# Shaping a minibinder for a bacterial ASCH domain

How do you grip a surface that mixes aromatic rings with charges and exposed backbone? This site on a bacterial ASCH domain-containing protein has tyrosines and tryptophans to cover, but also polar groups that need partners once water is displaced.

Target: MKKQVLYLTVSRYWFDLIAQGIKKSDFRDMSVYWYRKLWNDIGDPRHYDEVVIRNGYSAISPTIRLEYEGVKLTHAQTMVNYPDGTILIPGSSYRIGLGNILEIKNWHGPLIHPKKKRPVFLKDIVRK

Starting 64-residue binder: DDFLDNPTEENLEEFLELAAFDPYYKPSKSAKKFLKAYKKVKKKNKGKKTEKEIIRIAKKIAKQ

A model of the two together, with the target as the first chain:
Amino acid sequence: MKKQVLYLTVSRYWFDLIAQGIKKSDFRDMSVYWYRKLWNDIGDPRHYDEVVIRNGYSAISPTIRLEYEGVKLTHAQTMVNYPDGTILIPGSSYRIGLGNILEIKNWHGPLIHPKKKRPVFLKDIVRK
Amino acid sequence: DDFLDNPTEENLEEFLELAAFDPYYKPSKSAKKFLKAYKKVKKKNKGKKTEKEIIRIAKKIAKQ
Repeated sequence: MKKQVLYLTVSRYWFDLIAQGIKKSDFRDMSVYWYRKLWNDIGDPRHYDEVVIRNGYSAISPTIRLEYEGVKLTHAQTMVNYPDGTILIPGSSYRIGLGNILEIKNWHGPLIHPKKKRPVFLKDIVRK
Repeated sequence: DDFLDNPTEENLEEFLELAAFDPYYKPSKSAKKFLKAYKKVKKKNKGKKTEKEIIRIAKKIAKQ
């Protein structure tokens, strides 16, 4: 049986949160690219069985394989709380649902003390 | 950053978004060179070259 897999690449910070089960959603800008990946030609959500989160683009990059839990359109600003801070997700984003973790490859645990960059609030970026 | 090891059109679209909007994404020195070259080559050749050609040119510039 051939599974349909959505591939997503994230920075190490988000990767570590997903791998620990802390982050259960991935947010993407409402671009033509993501629309076409997440929605079919008649406007229905595309079917995916699994999502693979990558921390890089190479064959040896860390990956997390998870059950895919669909996509939703966020209609209002959402505040998401993480252990080292809160970020603001604008109301014009796609929210990709991340289900149960099925497999983790090439991950050696989270960074203990990542050098922190101040979160960028996406509300000022979305209109570009 | 290993984008240049696998610079497909699909990976490029996601890479551009990460570089622009993820505050925790830190592209490598060579990936930054590629980003600058890609934007310049694409602007200069809009409608004149395919995305594959633009990527090839930008990768060559980034390796100089």

All structures and binding outcomes here are computed by a model, not measured. Mutations are always in the binder, and each trial builds on the running best, initially the starting design.

## Trial 1: positions 14, 24 and 49

With aspartate in place of Glu14, glycine in place of Tyr24 and alanine in place of Lys49, the design is less likely to bind, by the model. No reliable pose emerges. Glu14 hydrogen-bonds to the target's Thr9 and pairs with its Arg28 and Arg54, Tyr24 rests against the target's Tyr13 and Trp14, and Lys49 has no steady contact. Lost reach or lost ring contact could be responsible.

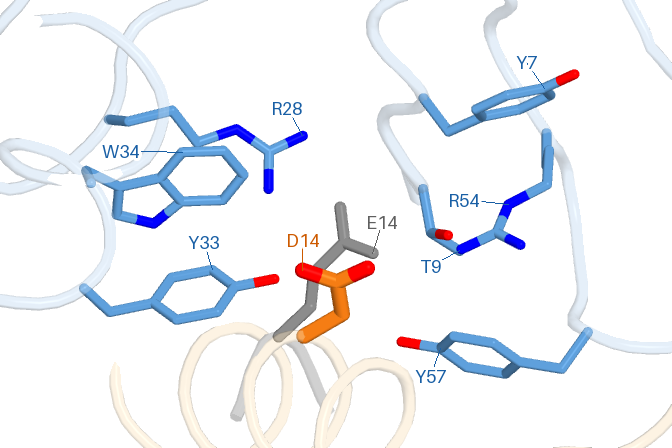
Aspartate in place of Glu14, overlaid on the earlier pose near the target's Thr9 and Arg28, with the old side chain gray, the new one orange and target residues blue. In every panel, a dashed line is a polar contact in that particular model; the text counts only contacts that most of the models share.

## Trial 2: position 23

Lysine in place of Pro23 makes binding far less likely, by the model, and leaves the pose uncertain. The loop proline touches the target's Val120. Lysine plausibly loosens the loop and suits that nonpolar neighbor poorly.

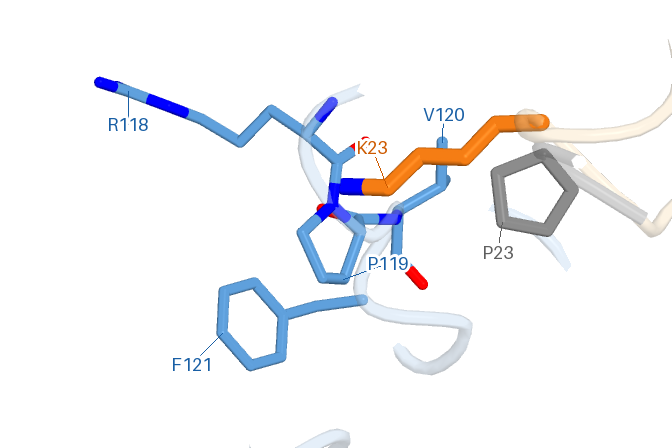
Lysine in place of Pro23, overlaid on the earlier pose near the target's Pro119 and Val120.

## Trial 3: positions 19 and 26

Phenylalanine in place of Ala19 and arginine in place of Lys26 give a design the model finds more likely to bind. Neither position steadily touches the target, before or after. Elsewhere, Glu14 gains a hydrogen bond to the target's Tyr57, while Glu10 loses its salt bridge to the target's Lys37. The contacts offer no clear explanation. Both mutations enter the running best.

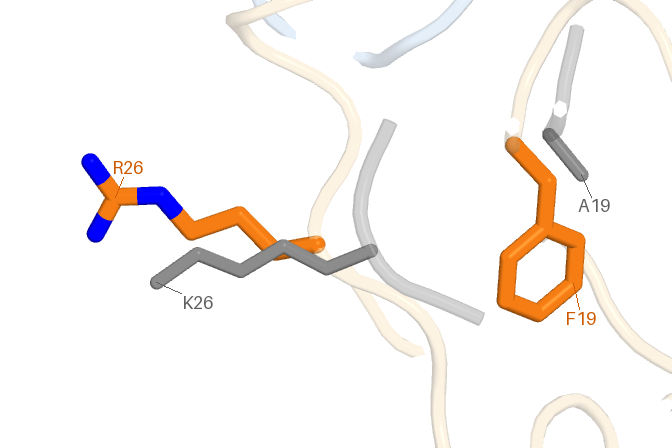
Arginine in place of Lys26 and phenylalanine in place of Ala19, with no target residue close enough to draw.

## Trial 4: positions 1 and 3

With asparagine in place of Asp1 and tryptophan in place of Phe3, predicted binding becomes far less likely. Asp1 only grazes the target, while Phe3 leans on the target's Pro62. The larger ring may not fit, but without a dependable pose that is a guess.

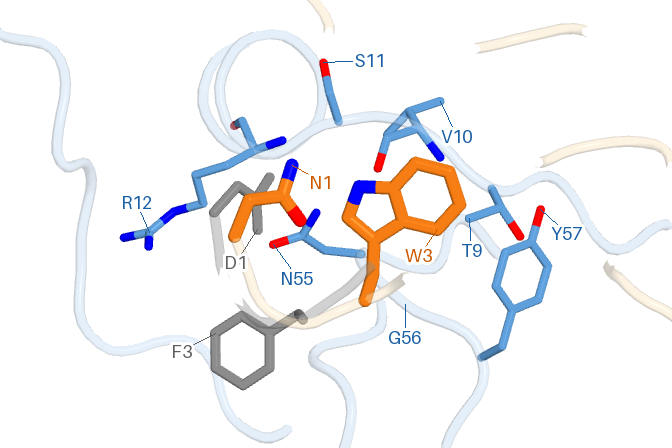
Tryptophan in place of Phe3 and asparagine in place of Asp1, overlaid on the earlier pose near the target's Arg12, Asn55 and Tyr57.

## Trial 5: positions 14 and 17

Put leucine in place of both Glu14 and Glu17, and the design is far less likely to bind, by the model, with no settled pose. Leucine cannot reproduce Glu14's bonds to the target's Thr9, Tyr57 and Arg28, or Glu17's to the target's Trp34. Relieving Glu17's repulsion from the target's Asp29 apparently does not compensate.

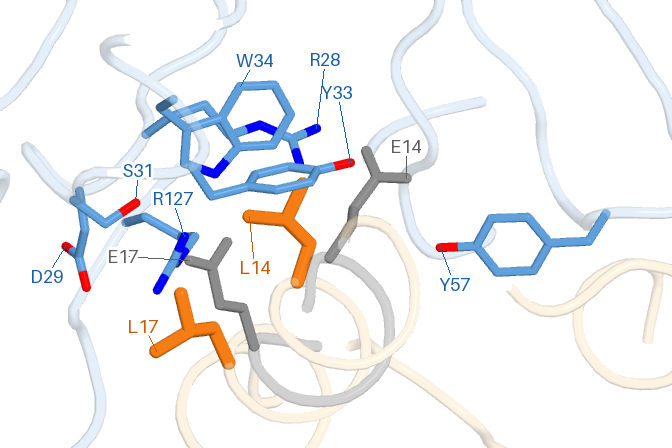
Leucine in place of Glu14 and Glu17, overlaid on the earlier pose near the target's Arg28, Asp29 and Trp34.

## Trial 6: position 24

Leucine in place of Tyr24 is less likely to bind, by the model. It still meets the target's Tyr13 and Trp14, and adds Arg118 and Pro119. However, the pose shifts, and although new polar contacts form, the binder's Glu17 and Asp22 lose hydrogen bonds to the target's Trp34 and Ser11, respectively. A flat ring may seat this loop better.

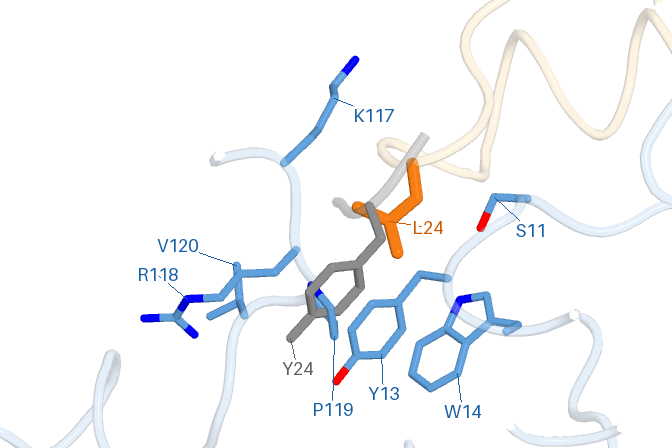
Leucine in place of Tyr24, near the target's Tyr13, Trp14, Arg118 and Pro119.

## Trial 7: positions 4, 21 and 24

The model rates binding less likely with phenylalanine in place of Leu4, glutamate in place of Phe21 and glycine in place of Tyr24. These mutations disturb contacts with the target's Gly56, Arg127 and Tyr13/Trp14, respectively, and no trustworthy pose results. Glycine again removes the ring, but its share of the loss is unknown.

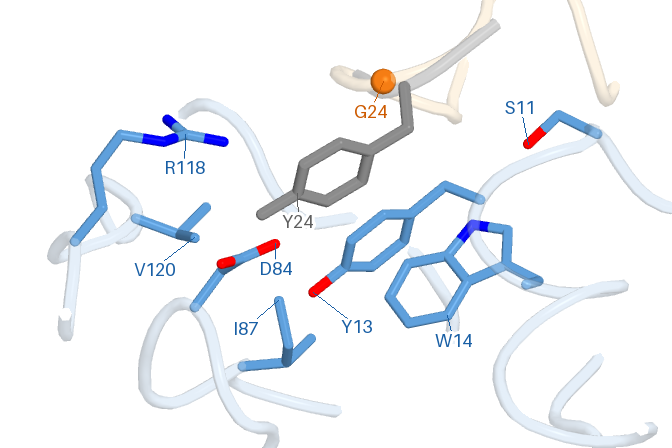
Glycine in place of Tyr24, overlaid on the earlier pose near the target's Tyr13 and Trp14.

## Trial 8: positions 1 and 22

Alanine in place of Asp1 with methionine in place of Asp22 is far less likely to bind, by the model, which cannot place the binder reliably. Asp1 is peripheral, so the likelier cause is losing Asp22's hydrogen bonds to the target's Ser11 and Trp14.

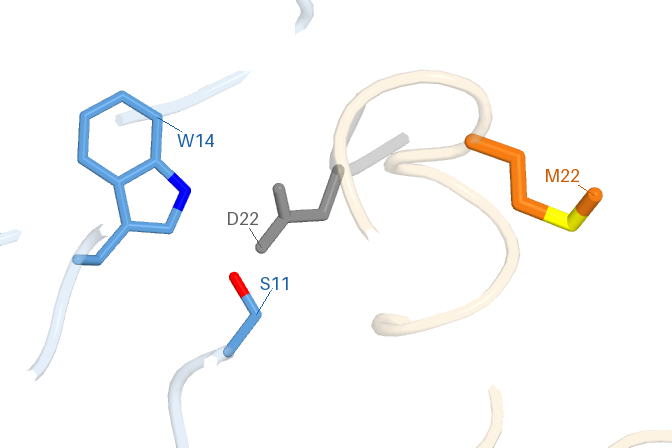
Methionine in place of Asp22, overlaid on the earlier pose near the target's Ser11 and Trp14.

## Trial 9: position 24

Glutamate in place of Tyr24 leaves binding far less likely in the model, and the pose unresolved. This lone mutation suggests that the target's Tyr13 and Trp14 prefer a broad ring to a carboxylate, which is costly to strip of water.

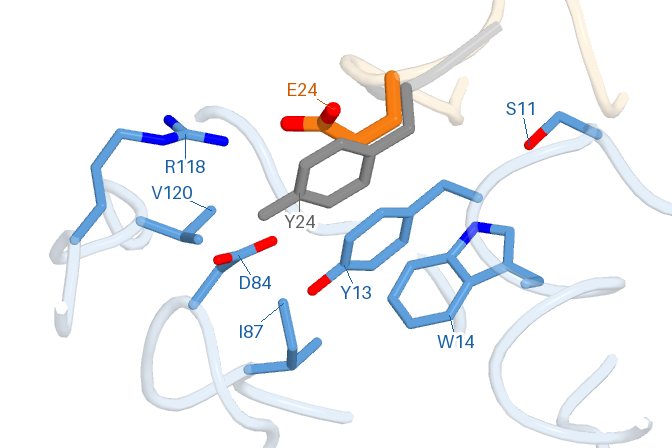
Glutamate in place of Tyr24, overlaid on the earlier pose near the target's Tyr13 and Trp14.

## Trial 10: positions 7, 14 and 21

With isoleucine in place of Pro7, aspartate in place of Glu14 and lysine in place of Phe21, the design is far more likely to bind, by the model. Lys21 trades contact with the target's Arg127 for a salt bridge to its Asp29 and contact with its Val126. Asp14 keeps the bonds to the target's Thr9 and Arg28 and gains Arg127, but loses Tyr57. Ile7 gives up proline's contact with that same tyrosine. The new charge pairs may help, though none is tested alone. All three mutations carry forward.

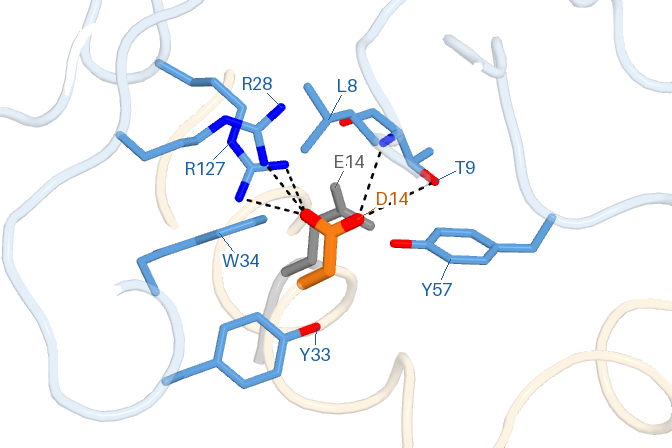
Aspartate in place of Glu14, near the target's Thr9, Arg28 and Arg127.

## Trial 11: positions 6 and 17

Glutamine in place of Asn6 and leucine in place of Glu17 make the design far less likely to bind, by the model. The pose moves, and Gln6 bonds to the target's Arg54 instead of its Tyr57 backbone. Leu17 makes no steady contact, forfeiting glutamate's bonds to the target's Trp34 and Arg127. Either mutation could be responsible.

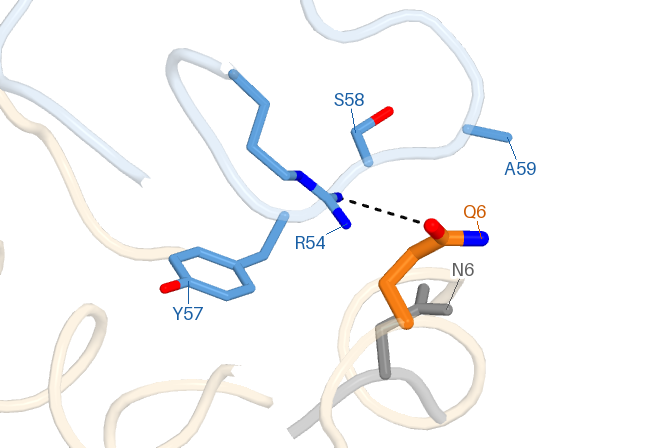
Glutamine in place of Asn6, near the target's Arg54, Tyr57 and Ser58.

## Trial 12: positions 24 and 25

Binding is far less likely, by the model, with glutamine in place of Tyr24 and aspartate in place of Tyr25. No convincing pose appears. Tyr25 only brushes the target, so I suspect the loss of Tyr24's ring against the target's Tyr13.

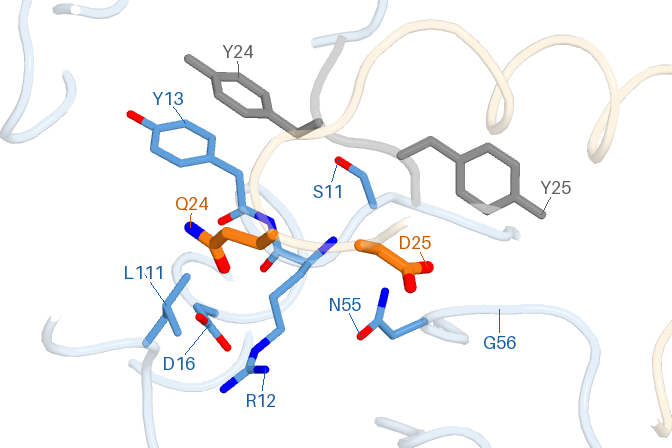
Glutamine in place of Tyr24 and aspartate in place of Tyr25, overlaid on the earlier pose near the target's Ser11 and Tyr13.

## Trial 13: positions 21 and 22

Isoleucine in place of Lys21 plus valine in place of Asp22 is predicted to be far less likely to bind, and the pose is undetermined. Neither hydrocarbon side chain can supply the former polar bonds to the target's Asp29, Ser11 and Trp14, which probably explains the drop.

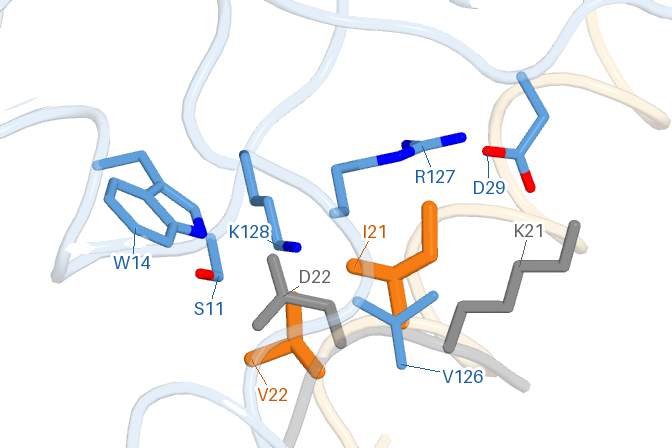
Valine in place of Asp22 and isoleucine in place of Lys21, overlaid on the earlier pose near the target's Ser11, Trp14 and Asp29.

## Trial 14: positions 14 and 24

With valine in place of Asp14 and glycine in place of Tyr24, the model finds binding far less likely and offers no firm pose. The carboxylate serving the target's Thr9, Arg28 and Arg127 disappears along with the ring against its Tyr13, so their costs cannot be separated.

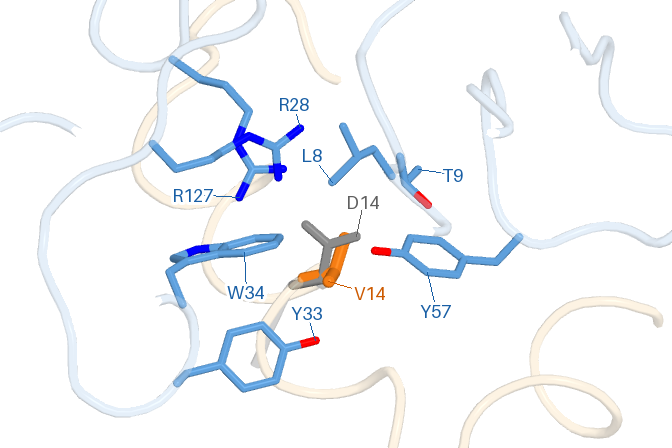
Valine in place of Asp14, overlaid on the earlier pose near the target's Thr9, Arg28 and Arg127.

## Trial 15: position 14

Glutamate in place of Asp14 is more likely to bind, by the model, and joins the running best. It retains the bonds to the target's Thr9 and Arg28 and regains Tyr57. Its extra reach seems to outweigh the salt bridges lost, including those to the target's Arg127. This also suggests that trial 10's gain comes from Ile7, Lys21 or both.

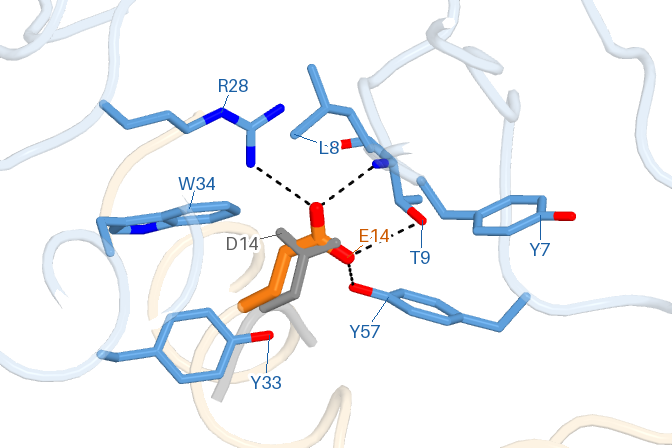
Glutamate in place of Asp14, near the target's Thr9, Arg28 and Tyr57.

## Trial 16: positions 11 and 14

Tryptophan in place of Asn11 and isoleucine in place of Glu14 yield a design far less likely to bind, by the model, with no credible pose. Tryptophan may crowd the target's Tyr57, which Asn11 touches, while isoleucine cannot maintain Glu14's polar network.

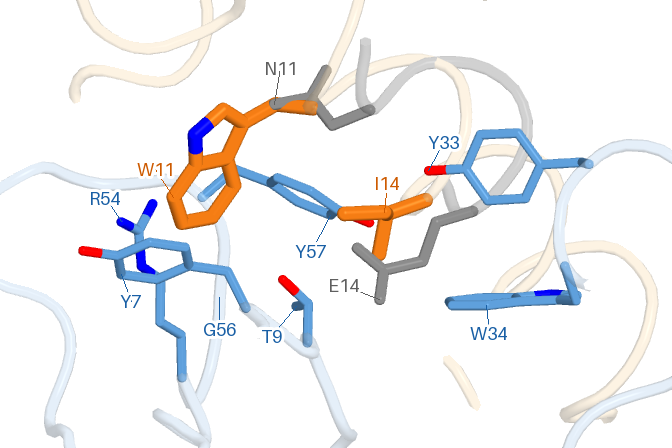
Isoleucine in place of Glu14 and tryptophan in place of Asn11, overlaid on the earlier pose near the target's Thr9, Trp34 and Tyr57.

## What this target wants

The overall best comes from trial 15 and carries Ile7, Phe19, Lys21 and Arg26. By the model, it is far more likely to bind than the start, and its interface is confidently predicted.

Final binder: DDFLDNITEENLEEFLELFAKDPYYRPSKSAKKFLKAYKKVKKKNKGKKTEKEIIRIAKKIAKQ

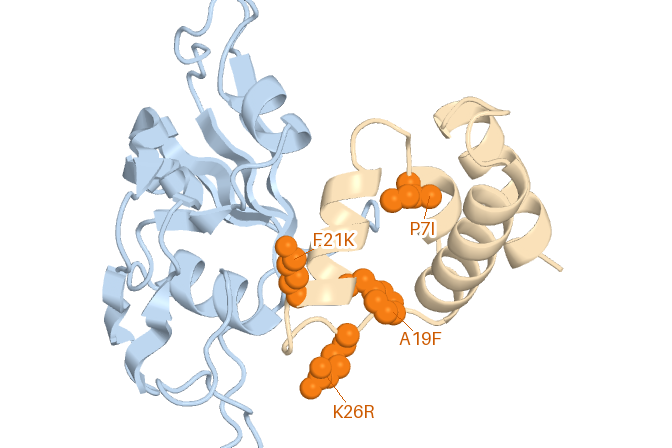
The final complex, with the target pale blue, the binder pale orange and side chains that differ from the start as orange spheres.

The predictions favor a carboxylate at binder position 14, preferably glutamate, to engage the target's Thr9, Arg28 and Tyr57. They favor Tyr24 against the target's Tyr13 and Trp14, with Pro23 preceding it in the loop.

On evidence from combined mutations only, they also favor Asp22 for the target's Ser11 and Trp14, Glu17 for its Trp34 and Lys21 for its Asp29. The binder's Phe3, Asn11 and Phe15 surround the target's Tyr57 in the final model.

The predictions argue against extra bulk at binder positions 3 and 11 and hydrophobic replacements at 14, 17 and 22, although these too are tested only in combination. At position 24, they disfavor every replacement tried for the tyrosine ring.